# Substitutions in a minibinder against an ACT domain-containing protein

The target was an ACT domain-containing protein from Bacillariophycidae.

Target sequence: MFTARTLSRNWQRQPALKRVWLSSSTDLIINAVGKDRLGIVSDITGIVIDAGGNVGDSQAAKLGPHFSLMMMVSVPTEELTSLQSRLQSMPDMNATVFESKLGSSQFTPQIGYSAYFTLEGADHPGIVHKITAALAKAGLSIDKMETDQEIAPYGGSMLFKMRGVATAAAPLAAGFDAHKIKQEMEELGDTLNCEVSLTDVVDDRYDSSFYAG

Starting binder sequence: GRFEPSAEMLELMIALLRRFLRILLAERRRRGGRIDPDLEDLIAQVERAIARFEEQLRRVRAQ

This is the structural model for those sequences.
């Protein structure tokens, strides 16, 4: 069924050019961290959608009591400043926004190495920092981390458990050595009187967005 | 606002940006010798952001 608008579009030879002339989008990569709470990721994506944007690939992770989010979005170029202002005004998180002009705008990070890490032992001051710093020194990023604390049944020391996923992007940096990293993490555990393990992921059941190939 | 991130929050922001930087550097390696000005610009943007937050963290810790 044709209307006056439909007839105009039917006789124009350049409908794709008309769309380019009438609007433009800016591709962004949003990096956010904050205190984890129910609905925080939904609130962030809602701000993007309210600005007329689209949310593409994203990676969200729980980091103890915090969250992290890396999100690819597109927004109308005229809404960019308003979007950045709204994200920066959220009281429960901090976001950094990067404009991206990469080719297809379909930059998909690939995982070159993935491992589960676990720790169990007495709760030491700064234990989370020590473990996460050692992983970072080894070139690993934490994609997910959960922590649990228990009081021993007789009111003794706190029992502490940590588990998560650590990854490095493909291609791996020169000198990356997973076996050496495992040994270093176990040795760190011995120093802390904790059982620390790093186990290679042989099956991608953690986050399929990392294996988009 | 007047609310500045805590040292802990700045550390998390820097860690997340360093993760992003490692992803971008891996993409550069995957492309071999082919230089993409848009990738280099994005890497530079991320490096500048990390430097700003590291400076802010240093100031917060000196207080």
């Amino acid at each position: 069924m044709f209307t006056a608008r439909t007839l105009s579009r039917n006789w124009q030879r350049q409908p794709a050019l008309k769309r380019v002339w009438l609007s433009s989008s800016t591709d962004l990569i949003i990096n956010a961290v904050g205190k984890d709470r129910l609905g925080i990721v939904s609130d962030i994506t809602g701000i993007v959608i309210d600005a007329g944007g689209n949310v593409g690939d994203s990676q969200a992770a729980k980091l103890g009591p915090h969250f992290s989010l890396m999100m690819m979005v597109s927004v109308p170029t005229e809404e960019l400043t308003s979007l950045q202002s709204r994200l920066q005004s959220m009281p429960d998180m901090n976001a950094t926004v990067f404009e991206s002009k990469l080719g297809s705008s379909q930059f998909t990070p690939q995982i070159g190495y993935s491992a589960y890490f676990t720790l169990e032992g007495a709760d030491h001051p700064g234990i989370v920092h020590k473990i996460t710093a050692a992983l970072a020194k080894a070139g690993l990023s934490i994609d997910k981390m959960e922590t649990d604390q228990e009081i021993a049944p007789y009111g003794g020391s706190m029992l502490f458990k940590m588990r998560g996923v650590a990854t490095a992007a493909a291609p791996l940096a020169a000198g990356f050595d997973a076996h050496k990293i495992k040994q270093e993490m176990e040795e760190l555990g011995d120093t802390l009187n904790c059982e620390v393990s790093l186990t290679d992921v042989v099956d991608d059941r953690y986050d399929s967005s990392f294996y988009a190939g | 606002g007047r609310f500045e991130p805590s040292a802990e929050m700045l550390e998390l922001m820097i860690a997340l940006l360093r993760r992003f930087l490692r992803i971008l550097l891996a993409e550069r390696r995957r492309r071999g010798g082919r230089i993409d000005p848009d990738l280099e610009d994005l890497i530079a943007q991320v490096e500048r952001a990390i430097a700003r937050f590291e400076e802010q963290l240093r100031r917060v810790r000196a207080q």

All structures were predicted, and all binding outcomes were computed from them rather than measured.

## Round 1: F20R + A26E

The F20R + A26E variant was predicted to bind far less tightly than the starting design, which remained the template for further substitutions. In binder helix 1, Phe20 had rested against target Ile29, Met70 and Phe98, and Ala26 against target Ala169. The variant could not be placed reliably. Charges probably suited these nonpolar sites poorly, although the two effects were not separated.

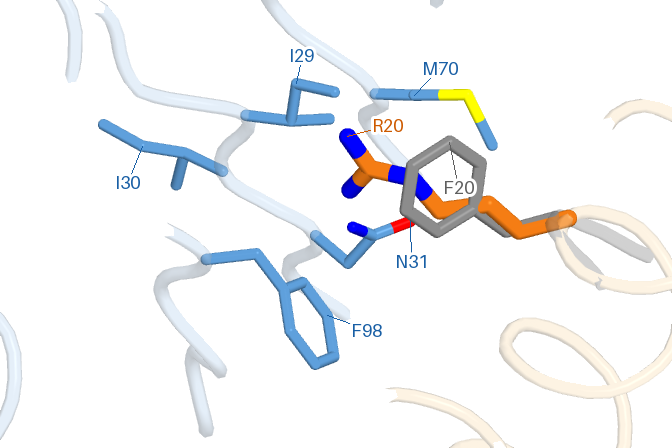
F20R laid onto the template's pose near target Ile29, Met70 and Phe98, with the old side chain gray, the new one orange and target residues blue. These views use one predicted model apiece and draw its polar contacts as dashes; the text follows the consensus of the predictions, so the two can differ.

## Round 2: E8D

With E8D, the complex was predicted to be less stable. Glu8 in binder helix 1 had only grazed target His66, and the shorter aspartate made no persistent contact. Binder Arg22 also lost its hydrogen bond to target Ser141, and binder Arg30 its contact with target Pro171, suggesting an indirect cost.

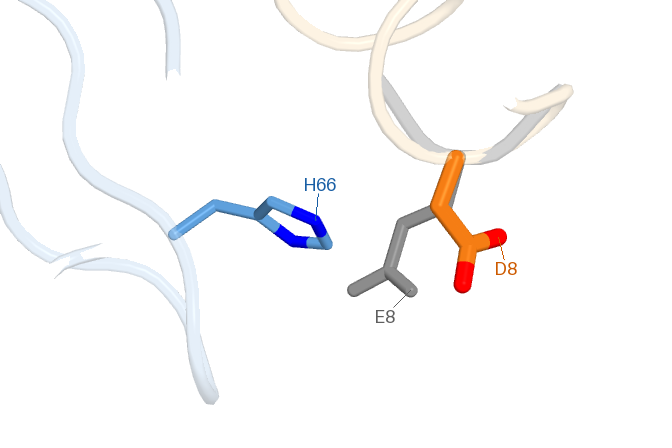
E8D beside target His66.

## Round 3: F20R + I23Q

The binder bearing F20R + I23Q was expected to adhere far worse than the template. Binder Phe20 and Ile23, a helical turn apart, had together covered target Ile29, Met70, Phe98, Phe107 and Pro109. No dependable binding mode emerged, plausibly because polar groups are costly to bury against this hydrophobic surface.

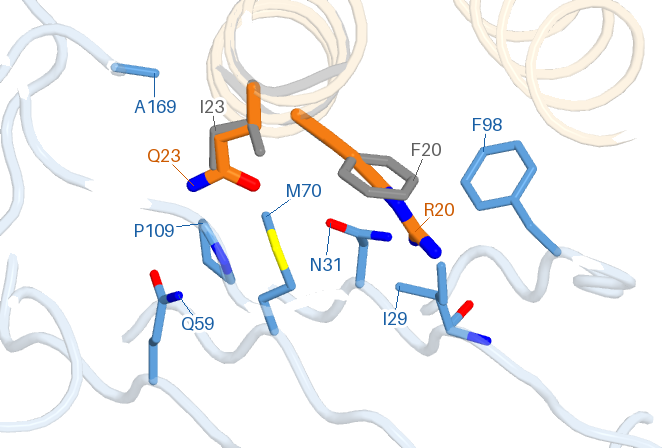
F20R + I23Q laid onto the template's pose near target Ile29, Met70, Phe98 and Pro109.

## Round 4: R29M + R31M

In the R29M + R31M variant, the modelled interaction was greatly weakened, and its geometry became uncertain. Binder Arg29 had hydrogen-bonded to the backbone of target Pro171 and lain along the Pro171–Ala173 loop, whereas binder Arg31 had only brushed target Leu102. Methionine's side chain cannot donate that bond, a possible explanation that this pair did not isolate.

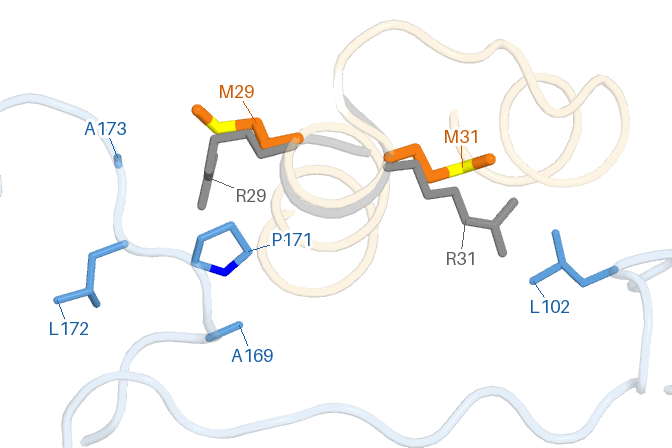
R29M + R31M laid onto the template's pose near target Leu102, Pro171, Leu172 and Ala173.

## Round 5: D38K

The D38K variant was predicted to bind much less tightly than the template. Asp38 in binder helix 2 had sat against target Lys101 and Leu102. Reversing its charge left no credible complex, perhaps through repulsion between the two lysines.

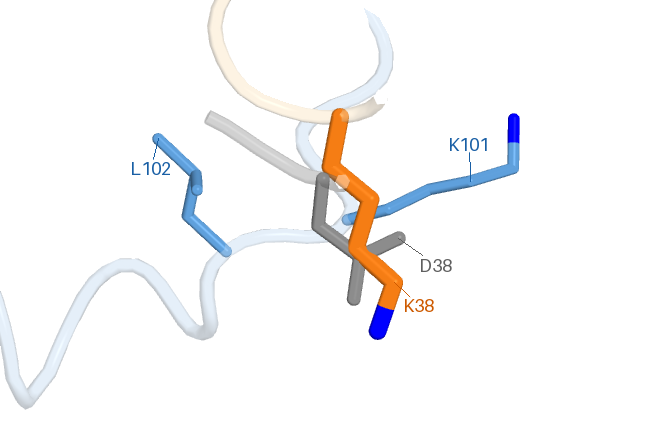
D38K beside target Lys101 and Leu102.

## Round 6: M13Y

Once the binder acquired M13Y, the computed complex was far less stable. Met13 in binder helix 1 had fitted against target Val33 and Asn94. The variant had no well-defined placement, suggesting that a rigid ring could not fit where the flexible chain had.

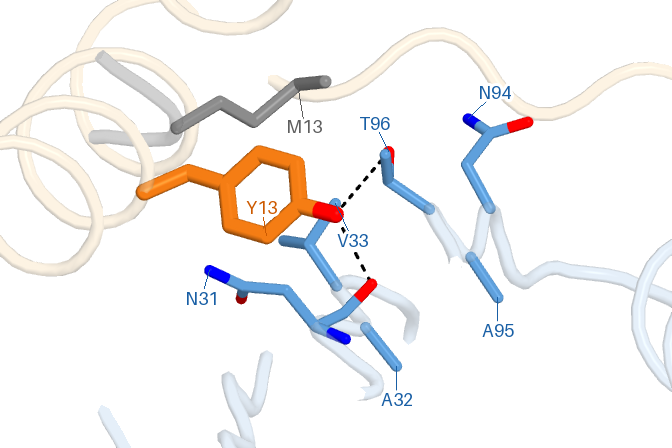
M13Y near target Asn31, Val33 and Asn94.

## Round 7: A49V

The binder bearing A49V was predicted to adhere better and became the template. Like alanine, Val49 in binder helix 2 contacted target Phe98, and its extra methyl groups probably covered the ring more fully. Binder Phe53 gained contact with target Thr96, although binder Leu16, Glu27 and Asp38 lost contact with target Val33, Phe107 and Leu102, respectively.

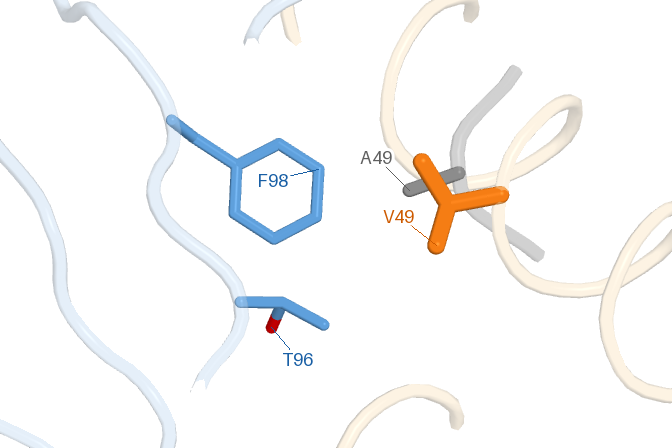
A49V beside target Thr96 and Phe98.

## Round 8: L16Y + F53L

In the L16Y + F53L variant, the predicted interaction was severely weakened. Binder Leu16 had lain against target Asn31, Ala32 and Ser68, and binder Phe53 against target Thr96. No reliable arrangement was obtained. Tyrosine may have crowded the target strands, but the loss of the ring at binder position 53 could also have contributed.

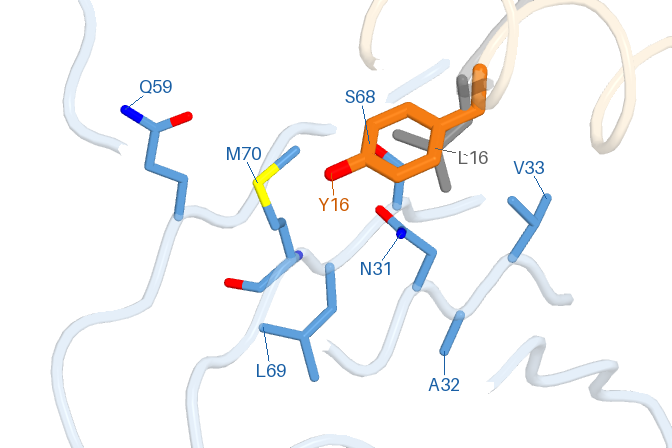
L16Y near target Asn31, Ala32 and Ser68.

## Round 9: R29L + D38R

The R29L + D38R variant was expected to bind far less tightly than the template, and its position was unresolved. Leucine removed the binder group that had hydrogen-bonded to target Pro171, while arginine introduced positive charge at a site facing target Lys101. Either change could have been responsible.

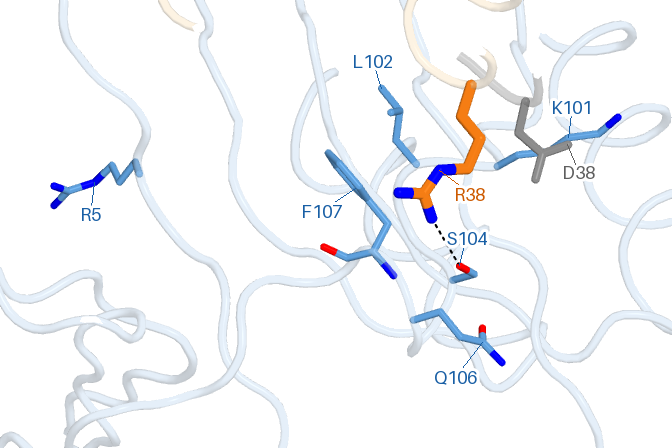
D38R near target Lys101, Leu102 and Phe107.

## Round 10: R2P + L17I

With R2P + L17I, the complex was predicted to be more stable, and both substitutions entered the template. Proline removed a binder loop contact with target Gln88. Ile17 in binder helix 1 retained target Thr96 and Phe98 but, in this model, not Asn31. Binder Arg22 gained a hydrogen bond to the backbone of target Ala136, while some other contacts disappeared. Neither substitution could be credited alone.

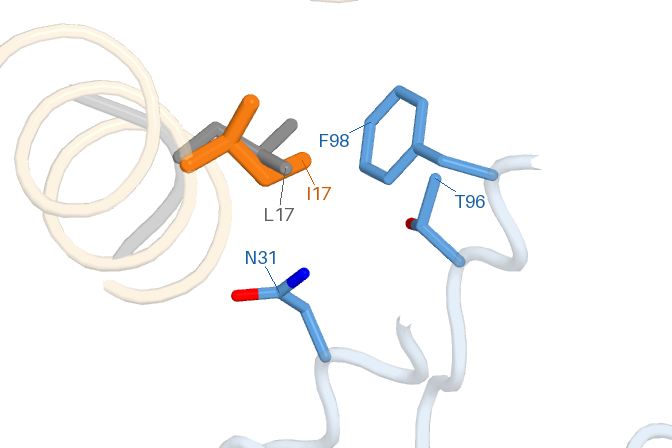
L17I beside target Asn31, Thr96 and Phe98.

## Round 11: A26Y

The binder bearing A26Y was computed to adhere far worse than the template. Binder Tyr26 reached target Gln110, Ala170 and Pro171 instead of Ala169. Binder Arg22 and Arg29 lost their hydrogen bonds to the target backbone, and binder Ile23 left target Met70. The bulky ring apparently displaced this part of helix 1.

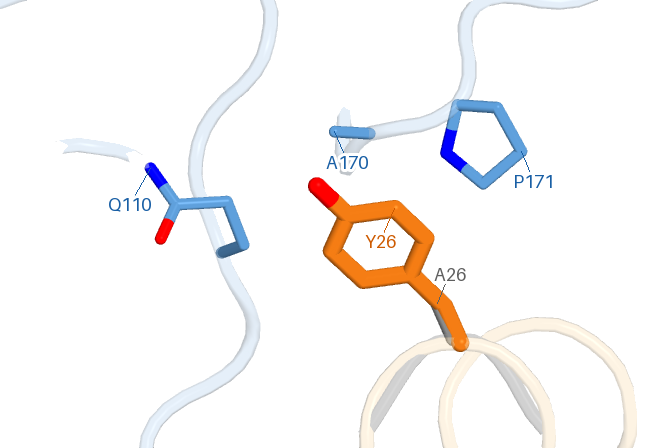
A26Y near target Gln110, Ala170 and Pro171, with the old binder laid onto the new pose.

## Round 12: Q45Y

In the Q45Y variant, the modelled interaction was greatly weakened. Gln45 in binder helix 2 had touched target Phe98. Although aromatic rings can pair favorably, no trustworthy complex was obtained, and the contacts did not explain why.

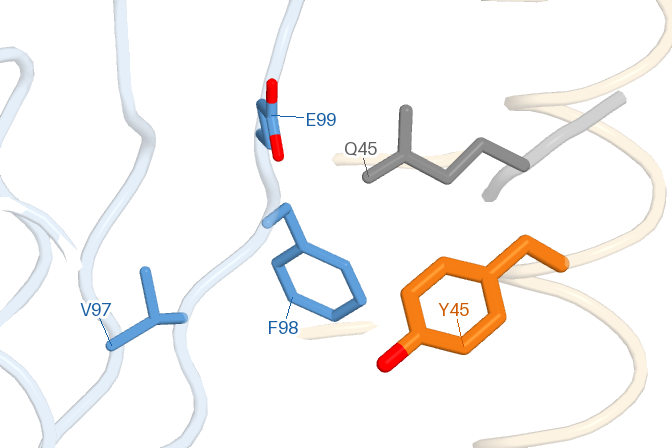
Q45Y beside target Val97, Phe98 and Glu99.

## Round 13: M13Q

The M13Q variant was predicted to bind about as well as the template and was not carried forward. Binder Gln13 kept methionine's contacts with target Val33 and Asn94 and added hydrogen bonds to target Asn31 and Asn94. Binder Phe3 also reached target Asp92–Asn94. However, binder Leu16 lost target Asn31, Ala32 and Ser68, possibly cancelling these gains.

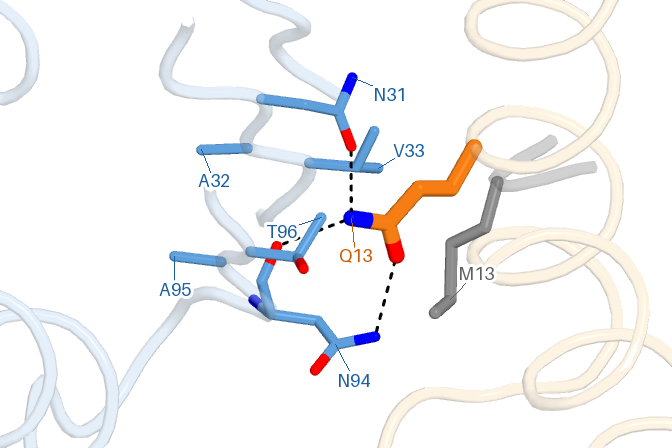
M13Q near target Asn31, Val33 and Asn94.

## Round 14: M13F

Once the binder acquired M13F, the computed complex was far less stable. Binder Met13 had contacted target Val33 and Asn94, whereas the variant found no clear placement. Because phenylalanine behaved like tyrosine here, the ring was a likelier obstacle than the hydroxyl.

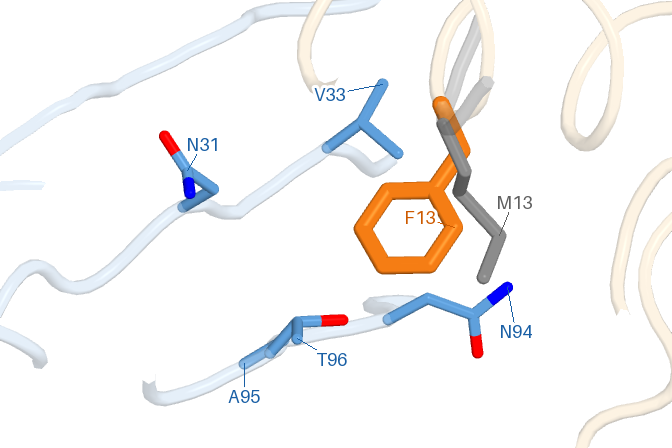
M13F near target Val33, Asn94 and Thr96.

## Round 15: L24A

The binder bearing L24A was expected to adhere much worse than the template and could not be positioned with confidence. Leu24 in binder helix 1 had leaned on target Phe107. Alanine was probably too short to reach this loop residue.

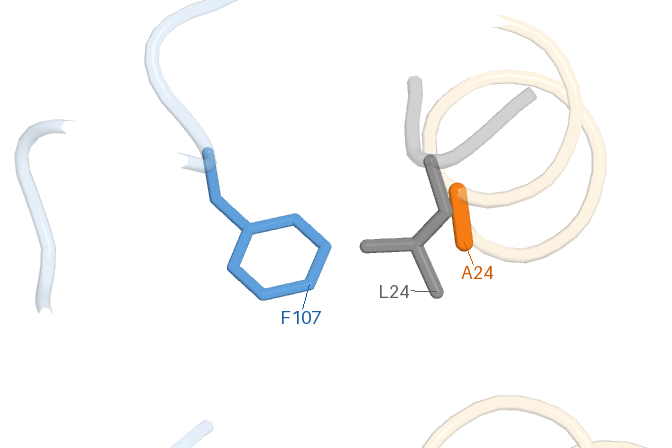
L24A beside target Phe107.

## Round 16: R29F

In the R29F variant, the predicted interaction was weakened. Binder Arg29 had held target Pro171 and Ala173, but phenylalanine made no lasting contact, consistent with a need for the hydrogen bond to the loop backbone. Other losses included the salt bridge between binder Arg19 and target Asp143.

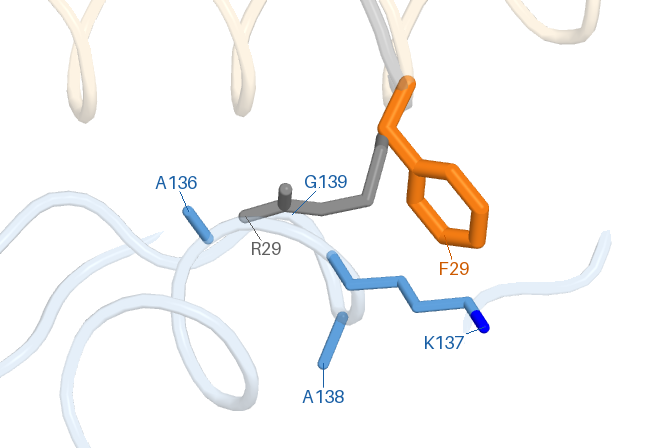
R29F near target Ala136–Gly139, with the old binder laid onto the new pose.

## Round 17: D38E

The D38E variant was predicted to bind less tightly than the template. Binder Glu38 kept both the negative charge and the contacts with target Lys101 and Leu102, so neither explained the decline. Side-chain length may also have mattered here.

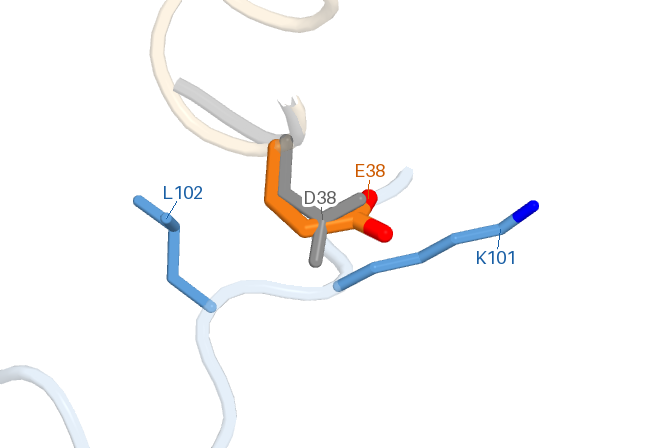
D38E beside target Lys101 and Leu102.

## Round 18: L16Q

With L16Q, the complex was predicted to be more stable, and the substitution was retained. Binder Leu16 had contacted target Asn31, Ala32 and Ser68, whereas Gln16 hydrogen-bonded to target Asn31 and touched Val33. Binder Phe20 also reached target Asn31, and binder Arg22 regained target Gly139. An amide probably complemented the target asparagine better than a hydrocarbon did.

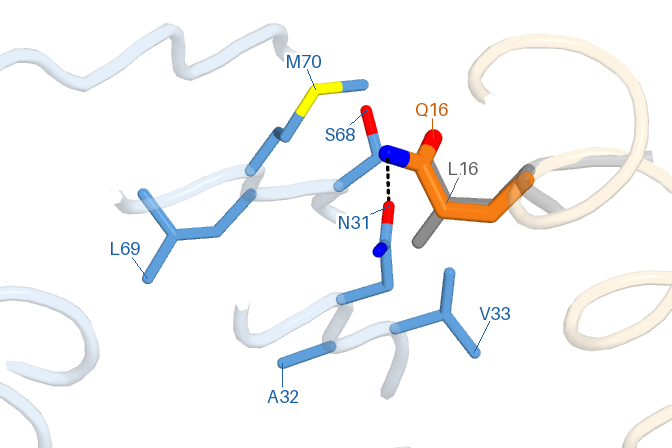
L16Q near target Asn31, Ala32, Val33 and Ser68.

## Final design and target preferences

The best design carried R2P + L16Q + L17I + A49V and was predicted to bind far more tightly than the start, with a confidently modelled interface.

Final binder sequence: GPFEPSAEMLELMIAQIRRFLRILLAERRRRGGRIDPDLEDLIAQVERVIARFEEQLRRVRAQ

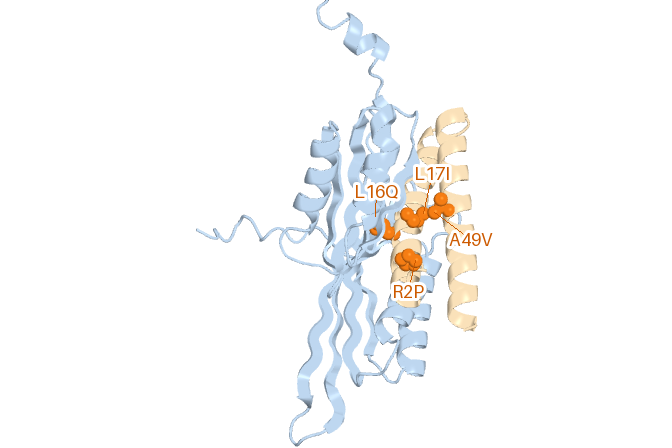
The final complex, with the target pale blue, the binder pale orange and side chains differing from the start as orange spheres.

The predictions favored a hydrophobic center, with binder Ile17, Phe20, Val46 and Val49 around target Phe98, and binder Phe20, Ile23 and Leu24 against target Phe107. Polar partners flanked it: binder Gln16 for target Asn31, binder Arg19 for target Gln59 and Asp143, binder Arg22 for target Ser141, and binder Arg29 for the backbone of target Pro171. Some of these roles, including those of Arg19 and Arg22, were inferred from contacts alone.

Elsewhere on the binder, the predictions favored glutamate at position 8, flexible methionine or glutamine at 13, small alanine at 26 and aspartate at 38. They disfavored aromatic rings at 13, 26, 29 and 45, truncation at 24, and positive charge or added length at 38. Polar replacements at 20 and 23 and tyrosine at 16 also appeared unfavorable, although these were examined only in pairs.